User: The target is an extra-cytoplasmic solute receptor.

Target sequence: MHHRPISSSTARTTRRAVLHAALAIPLALGLAGQAAAQSAATAFPSKTIRFVVPYPPGGPTDLMARMLQPELQSRLGVPVVVDNKGGAGGNTGSAEVAKQAPADGHTLLLAASGPMAVNPSLYASMPFNPLTDLAPVIQLSAFPLVLEVHPSLGVKTLAEFLALAKAGKPVLSFASAGNGTPQHLAGELFNTMAGVKMGHIPYRGAGPALNDLIGGQVNVMFDIVGSSLPHIQAGKLIPLAVTSSERAKVLPNVPTMAEAGIAGYQITGWHGIAVRAGTPQATIDKLNATVNAIFKDPAFRTKWEAIGTPVVAGNAADFGALIKADAQRLGKLVRDAGVTVD

Starting minibinder sequence: MSEYLKELIEENEEMLEEFLEENPDFDLDEFAERFQSLLEKLVDAETLEEIEAVIEEIKEFFEEYGDDGIEVMNIFAGDEEFGQLWGYLYEILK

Predicted complex (target, then binder):
Amino acid sequence: MHHRPISSSTARTTRRAVLHAALAIPLALGLAGQAAAQSAATAFPSKTIRFVVPYPPGGPTDLMARMLQPELQSRLGVPVVVDNKGGAGGNTGSAEVAKQAPADGHTLLLAASGPMAVNPSLYASMPFNPLTDLAPVIQLSAFPLVLEVHPSLGVKTLAEFLALAKAGKPVLSFASAGNGTPQHLAGELFNTMAGVKMGHIPYRGAGPALNDLIGGQVNVMFDIVGSSLPHIQAGKLIPLAVTSSERAKVLPNVPTMAEAGIAGYQITGWHGIAVRAGTPQATIDKLNATVNAIFKDPAFRTKWEAIGTPVVAGNAADFGALIKADAQRLGKLVRDAGVTVD
Amino acid sequence: MSEYLKELIEENEEMLEEFLEENPDFDLDEFAERFQSLLEKLVDAETLEEIEAVIEEIKEFFEEYGDDGIEVMNIFAGDEEFGQLWGYLYEILK
């Protein structure tokens, strides 16, 4: 009680009231307060914005950030600098924003589903908590997978595939890019939600897995739509369902898992923008509105879609709900399946 | 060559070595460097006209390399993020 300079706070208020009996002093304080409030209302952005990308330069996430950088700079009126901070599956750069950046909106994270939703369950320890240490701004991308089969399996629909998988004669197996990969998690989620027990064959990358699938050494895979699209179009692989909530534009005749009878199945990779938790809501709203405006530009949309990301856009609350839902559901899946990063 | 493309080549070394044994005249490094340069040019394009011109340059690039270029891209598409990029780009090239 006697250590708080309580007197200074109370004294400032009391001294203002006591010392400023004249009309001129209350008017001067009013003008200063009004100027301070106007300055605070226009404070963001007030300096260079750092756009942290938690992956190496030259890759798709770096391209996303570098496409957005000049548009953000032009619309926000301050320099925007892309800063690549790779390491630990994206955890290193994400932790810098989550734990070290000021909560003032001048440090953006290119948030990815790995560090934000999957890695907390894959890694023995995490340098940050994505749900408490970061605030969502906007989703930028979504990339679905496709359940696909070699033609020799003799099925052309998810319904036929489910019948074969449930019969268990033979017991089916699905290939993946390795333990903890999106391909692995998509197959484990399918086992759980469809009530089947496919075996898992981990490869040392999606390329070797896909090569064996095309050659017929394995018959089932959940693969990134983009990776498989050329082979699907060449008739080498039969697509049965996509893993997204909506159909992929490049596979318009391939149903979603939900459409084909597995209600509630969803697994996609995604990217977005996040800032440090505690960033003012008005700052988050301005960042969200700015990015949504960028995505309304037809030239920008053309360029954005050419690098393999459909325009997603939307509000911060929907992105926050996606992060939370994925962290809970995929985290449980990873733990229950015993998936580890090795 | 970018750090990312170097990592893609290293991650796919076995499949790329098999490809190069079958296609000994294919210059992988030149292919990768030219592709990276086109992606950088796409990022730098600002107007719809400029963007469409770069997309046409990318089409011409893949016409020059033919099926061998497509096969190298399919190998790189084993990487999840690159696979996303390649699938949508492949659709544009058709």

Reply: All structures and binding effects discussed here come from computation, not measurement.

User: What happens with Glu46Lys and Leu89Ile in the binder?

Reply: Glu46, in a loop, only grazes the target's Ala299, and Leu89, in helix 5, just reaches its Ala306. The variant comes out about level in the prediction, so the starting design remains the parent, the one that swaps are made on. Both new side chains keep the same faint contacts, which may be why even a charge reversal matters little.

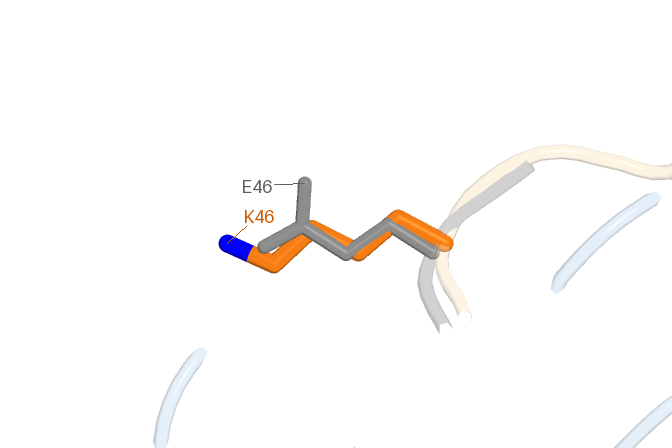
Glu46Lys, with the old side chain gray and the new one orange; target residues, blue in close-ups, are too distant to appear here. The close-ups each come from a single predicted structure, whose polar contacts are dashed; the text counts only contacts that most of the models share.

User: What about Tyr4Gln with Glu80Val?

Reply: Tyr4, in helix 1, lies against the target's Gly58, Gly59 and Pro60, while Glu80, in helix 5, meets its Pro182 and Ile224. The pair is predicted to destabilize the complex greatly. The binder cannot be placed reliably, so its new contacts are unknown. Glycine and proline offer a good surface for an aromatic ring, making the lost tyrosine a plausible cause, but either swap could be responsible.

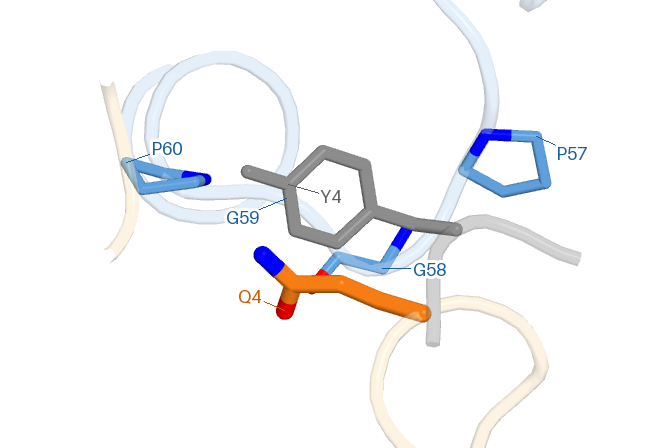
Tyr4Gln beside target residues Pro57, Gly58, Gly59 and Pro60.

User: And Asn74Val?

Reply: Asn74, in helix 4, rests against the target's His231. Valine comes out ahead in the prediction, and this variant becomes the parent.

Val74 itself only brushes the target's Leu210, Ser227 and His231. Elsewhere, binder Leu85 gains target Met64 and Thr309, and binder Ile55 gains target Ala306, although hydrogen bonds to the target's Ser227 and His271 disappear. The benefit may be indirect, with a small adjustment improving nonpolar packing.

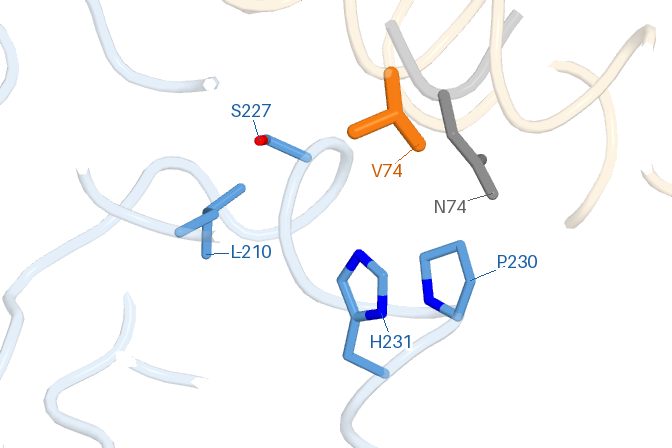
Asn74Val with target residues Leu210, Ser227, Pro230 and His231.

User: How do Gly83Ile and Gln84Leu fare?

Reply: Both sit in helix 5, where Gly83 hardly reaches the target's Ile224 and Gln84 leans on its Phe143. The variant falls far behind the parent in the prediction. Ile83 now meets target Ile224 and Ser227, and Leu84 meets target Phe143 and His271, but binder Leu85 trades target Met64 and Thr309 for Ile307. Two bulky, branched side chains may crowd the helix out of its seat, though their effects cannot be separated.

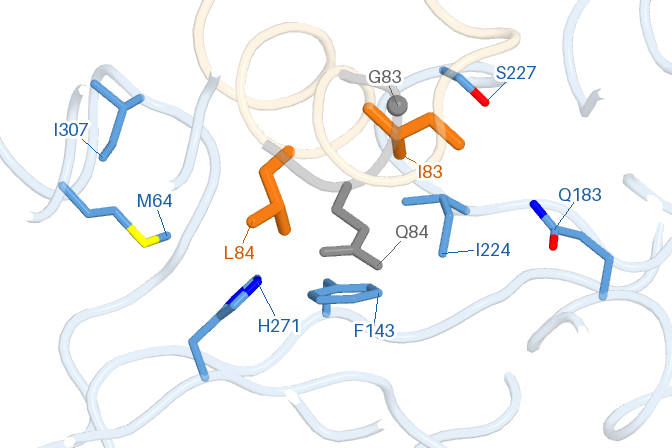
Gly83Ile and Gln84Leu among target residues including Phe143, Ile224, Ser227 and His271.

User: What does Leu42Gln do?

Reply: Leu42, in helix 2, nestles against the target's Met67 and Lys303. This swap alone is predicted to destabilize the complex severely, and no dependable binding arrangement emerges. Methionine and the hydrocarbon stretch of lysine suit a nonpolar partner, so glutamine would probably bury its amide without satisfying its hydrogen bonds.

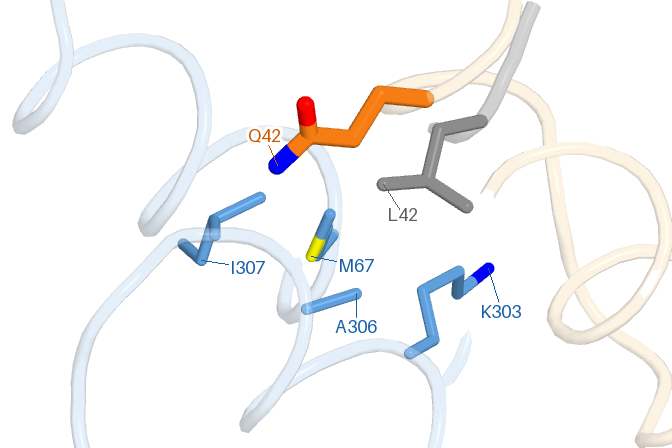
Leu42Gln, laid onto the parent's pose, with target residues Met67, Lys303, Ala306 and Ile307.

User: How about Trp86Ile?

Reply: In this parent, Trp86 of helix 5 covers the target's Gly59, Pro60 and Leu63. The prediction puts the variant behind. Ile86 keeps Pro60 and Leu63 and adds packing and a backbone hydrogen bond with target Ile307, but loses Gly59. The smaller side chain probably cannot replace the broad face of the indole ring.

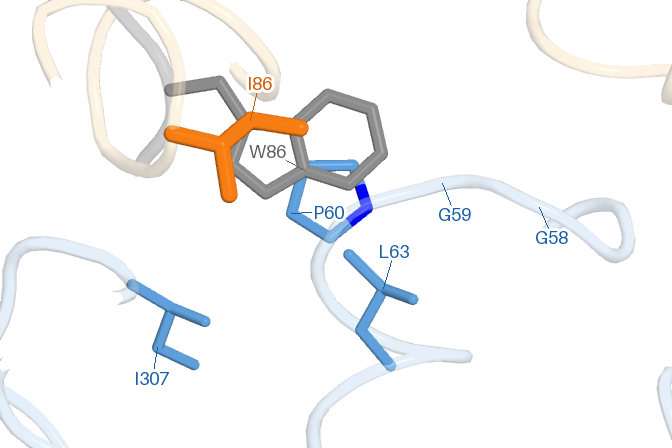
Trp86Ile near target residues Gly59, Pro60, Leu63 and Ile307.

User: What comes of Glu3Trp with Ile55Tyr?

Reply: Glu3, in helix 1, skims the target's Pro56 and Pro57, and Ile55, in helix 3, contacts its Ala306. Together the swaps come out far behind in the prediction. Trp3 lies against both prolines, while Tyr55 keeps Ala306 and hydrogen-bonds to the backbone of target Thr302. However, binder Leu42 loses target Met67, and binder Leu85 loses target Met64 and Thr309. The large rings may gain their contacts at the expense of more valuable packing.

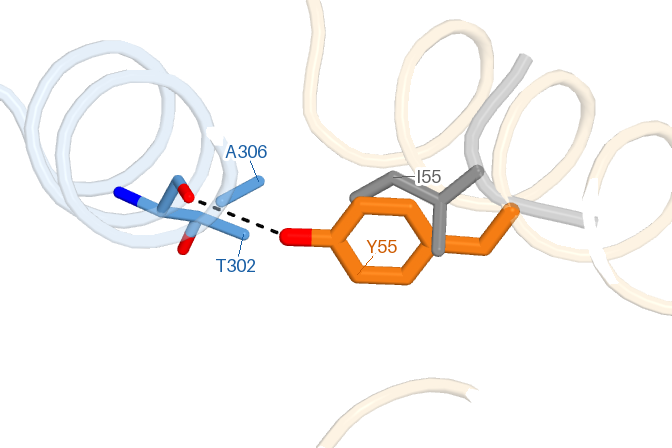
Ile55Tyr with target residues Thr302 and Ala306.

User: And Trp86Leu with Ile92His?

Reply: Trp86 spans the target's Gly59, Pro60 and Leu63, and Ile92, further along helix 5, touches its Gly308. The combination is predicted to destabilize the complex. Leu86 contacts target Pro60 and Ile307, His92 meets target Ala306, and binder Glu91 loses its hydrogen bond to target Gln233. This fits a preference for a large ring at position 86, although the histidine may contribute.

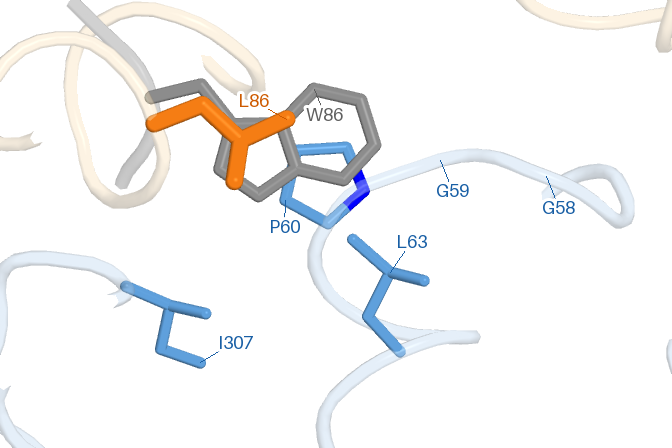
Trp86Leu near target residues Gly59, Pro60, Leu63 and Ile307.

User: What about Gly87Tyr and Leu89Phe?

Reply: In helix 5, Gly87 makes slight contact with the target's Gly226, and Leu89 sits against its Ile307. This variant lands far behind in the prediction. Tyr87 reaches target Gly207, Phe89 meets target Ala306, and the whole binder shifts. Its Tyr4 picks up new contacts but stops packing against the target's Gly58 to Pro60 stretch. The parent's arrangement probably lacks room for one or both rings.

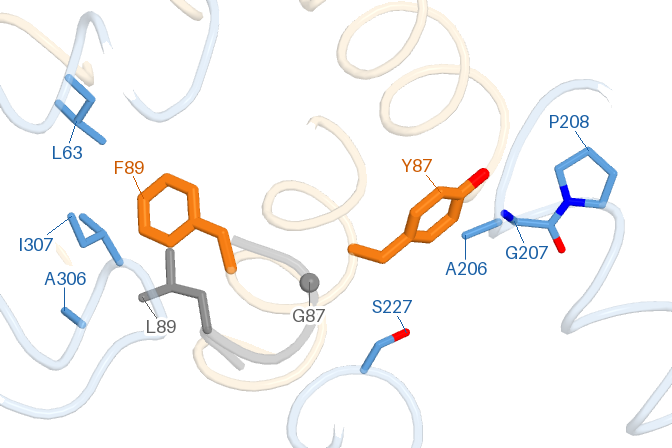
Gly87Tyr and Leu89Phe with target residues including Gly207, Pro208, Ala306 and Ile307.

User: How does Tyr4Gln do alongside Ile55His?

Reply: Tyr4 covers the target's Gly58, Gly59 and Pro60 and shares a backbone hydrogen bond with its Pro57, while Ile55 meets target Ala306. The swaps are predicted to destabilize the complex sharply, and the binder's position becomes uncertain. Both variants containing Tyr4Gln behave this way, which points toward the tyrosine, though neither isolates it.

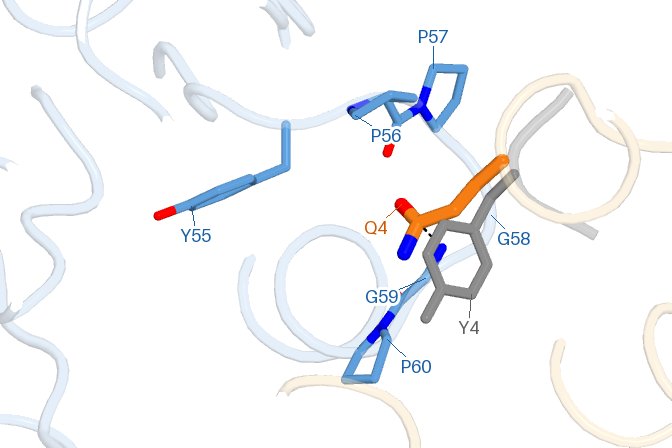
Tyr4Gln beside the target stretch from Tyr55 to Pro60.

User: What happens with Glu14Arg?

Reply: Glu14, in helix 1, is just within reach of the target's Arg204. Arginine comes out behind in the prediction and makes no lasting contact with the target. Charges act at a distance, so the swap plausibly turns a loose attraction into repulsion.

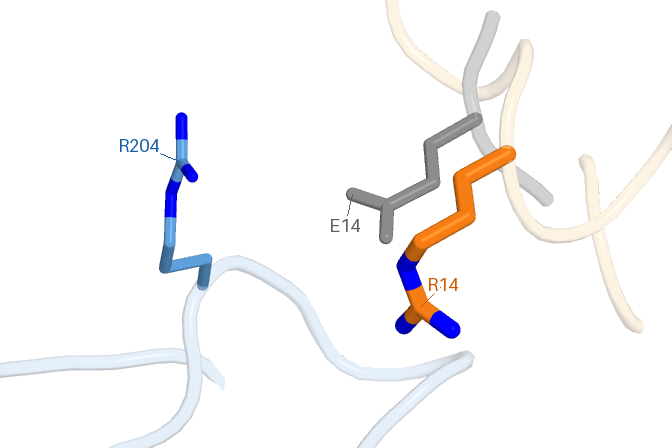
Glu14Arg with target residue Arg204.

User: And Trp86Ala?

Reply: This removes the ring lying over the target's Gly59, Pro60 and Leu63. The complex is predicted to be greatly destabilized. Ala86 manages only a faint contact with target Gly226, and binder Leu85 loses target Met64 and Thr309. Alanine costs more than isoleucine does, suggesting that nonpolar bulk matters here.

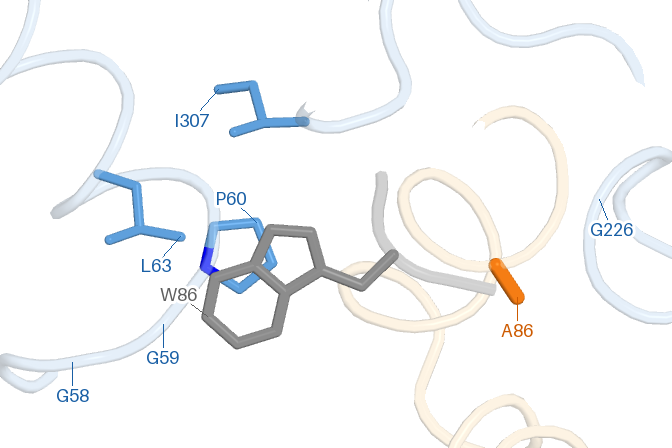
Trp86Ala with target residues including Gly59, Pro60, Leu63 and Gly226.

User: How do Gln84Met and Tyr88Gly fare?

Reply: Gln84 touches the target's Phe143. Tyr88, a turn along helix 5, contacts target Gly226 and Val250 and hydrogen-bonds to the backbone of target Gly308. The pair is predicted to stabilize the complex and joins Val74 in the new parent.

Met84 reaches the target's Met64, Phe143 and Gly308, while Gly88 merely skirts its Glu305 to Gly308 stretch. Flexible, unbranched methionine may fit this largely nonpolar site well, and removing the tyrosine may give it room. Neither swap can be credited alone.

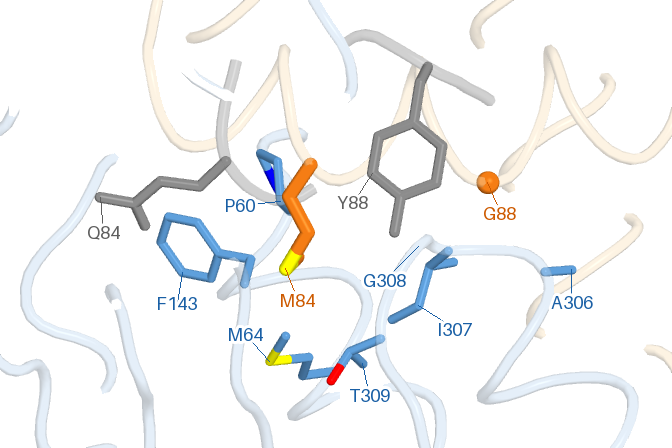
Gln84Met and Tyr88Gly among target residues including Met64, Phe143, Ile307 and Gly308.

User: What about Gly83Ala with Leu89Ile?

Reply: Gly83 now lightly touches the target's Ile224, Gly226 and Ser227, and Leu89 grazes its Ala306. The variant comes out ahead in the prediction, and both swaps are kept.

Ala83 settles against target Ile224 and Ser227, binder Met84 gains target His271, and Ile89 remains at the edge of Ala306. Alanine favors helices, and its methyl group may fill a small gap. It seems the likelier contributor, since the earlier variant containing Leu89Ile comes out level, but that one has a different parent and partner swap.

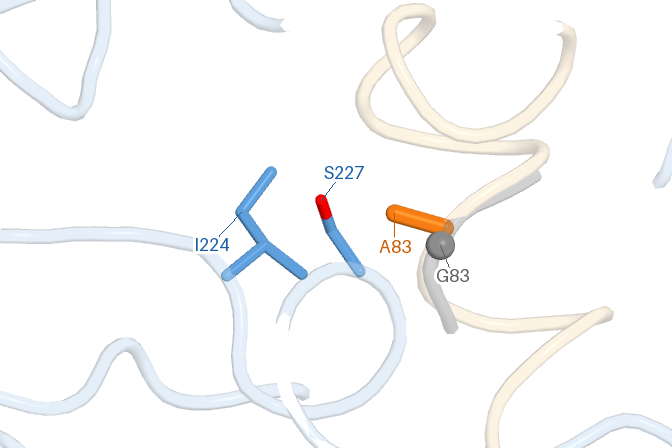
Gly83Ala with target residues Ile224 and Ser227.

User: Which design is best overall, and what does this target want from a binder?

Reply: The best carries Asn74Val, Gly83Ala, Gln84Met, Tyr88Gly and Leu89Ile. It comes out far ahead of the start in the prediction, with a confidently modelled interface.

Its sequence: MSEYLKELIEENEEMLEEFLEENPDFDLDEFAERFQSLLEKLVDAETLEEIEAVIEEIKEFFEEYGDDGIEVMVIFAGDEEFAMLWGGIYEILK

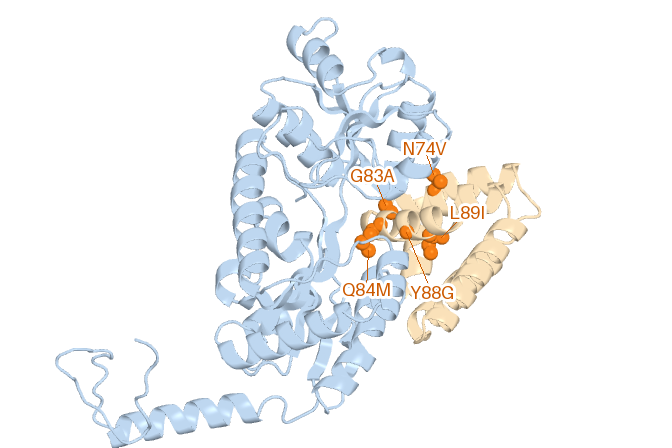
The final complex, with the target pale blue, the binder pale orange and side chains that differ from the start as orange spheres.

The predictions favor keeping a nonpolar Leu42 against the target's Met67 and Lys303 and, less certainly, an aromatic Tyr4 over its Gly58 to Pro60 stretch. They also favor tryptophan at binder position 86, although its partner is uncertain: it covers target Pro60 and its neighbors in the parent used for those swaps, but meets target Pro230 in the starting and final designs.

Along helix 5, the favored combination has a small Ala83 against target Ile224 and Ser227, a flexible Met84 against target Met64, Phe143 and His271, and glycine at position 88. Elsewhere in the binder, valine is preferred to asparagine at 74, and glutamate to arginine at 14.

The predictions argue against making position 42 polar or shrinking 86, and against the bulky pairs tried at 83 and 84, 87 and 89, or 3 and 55, whose new contacts come with lost packing elsewhere.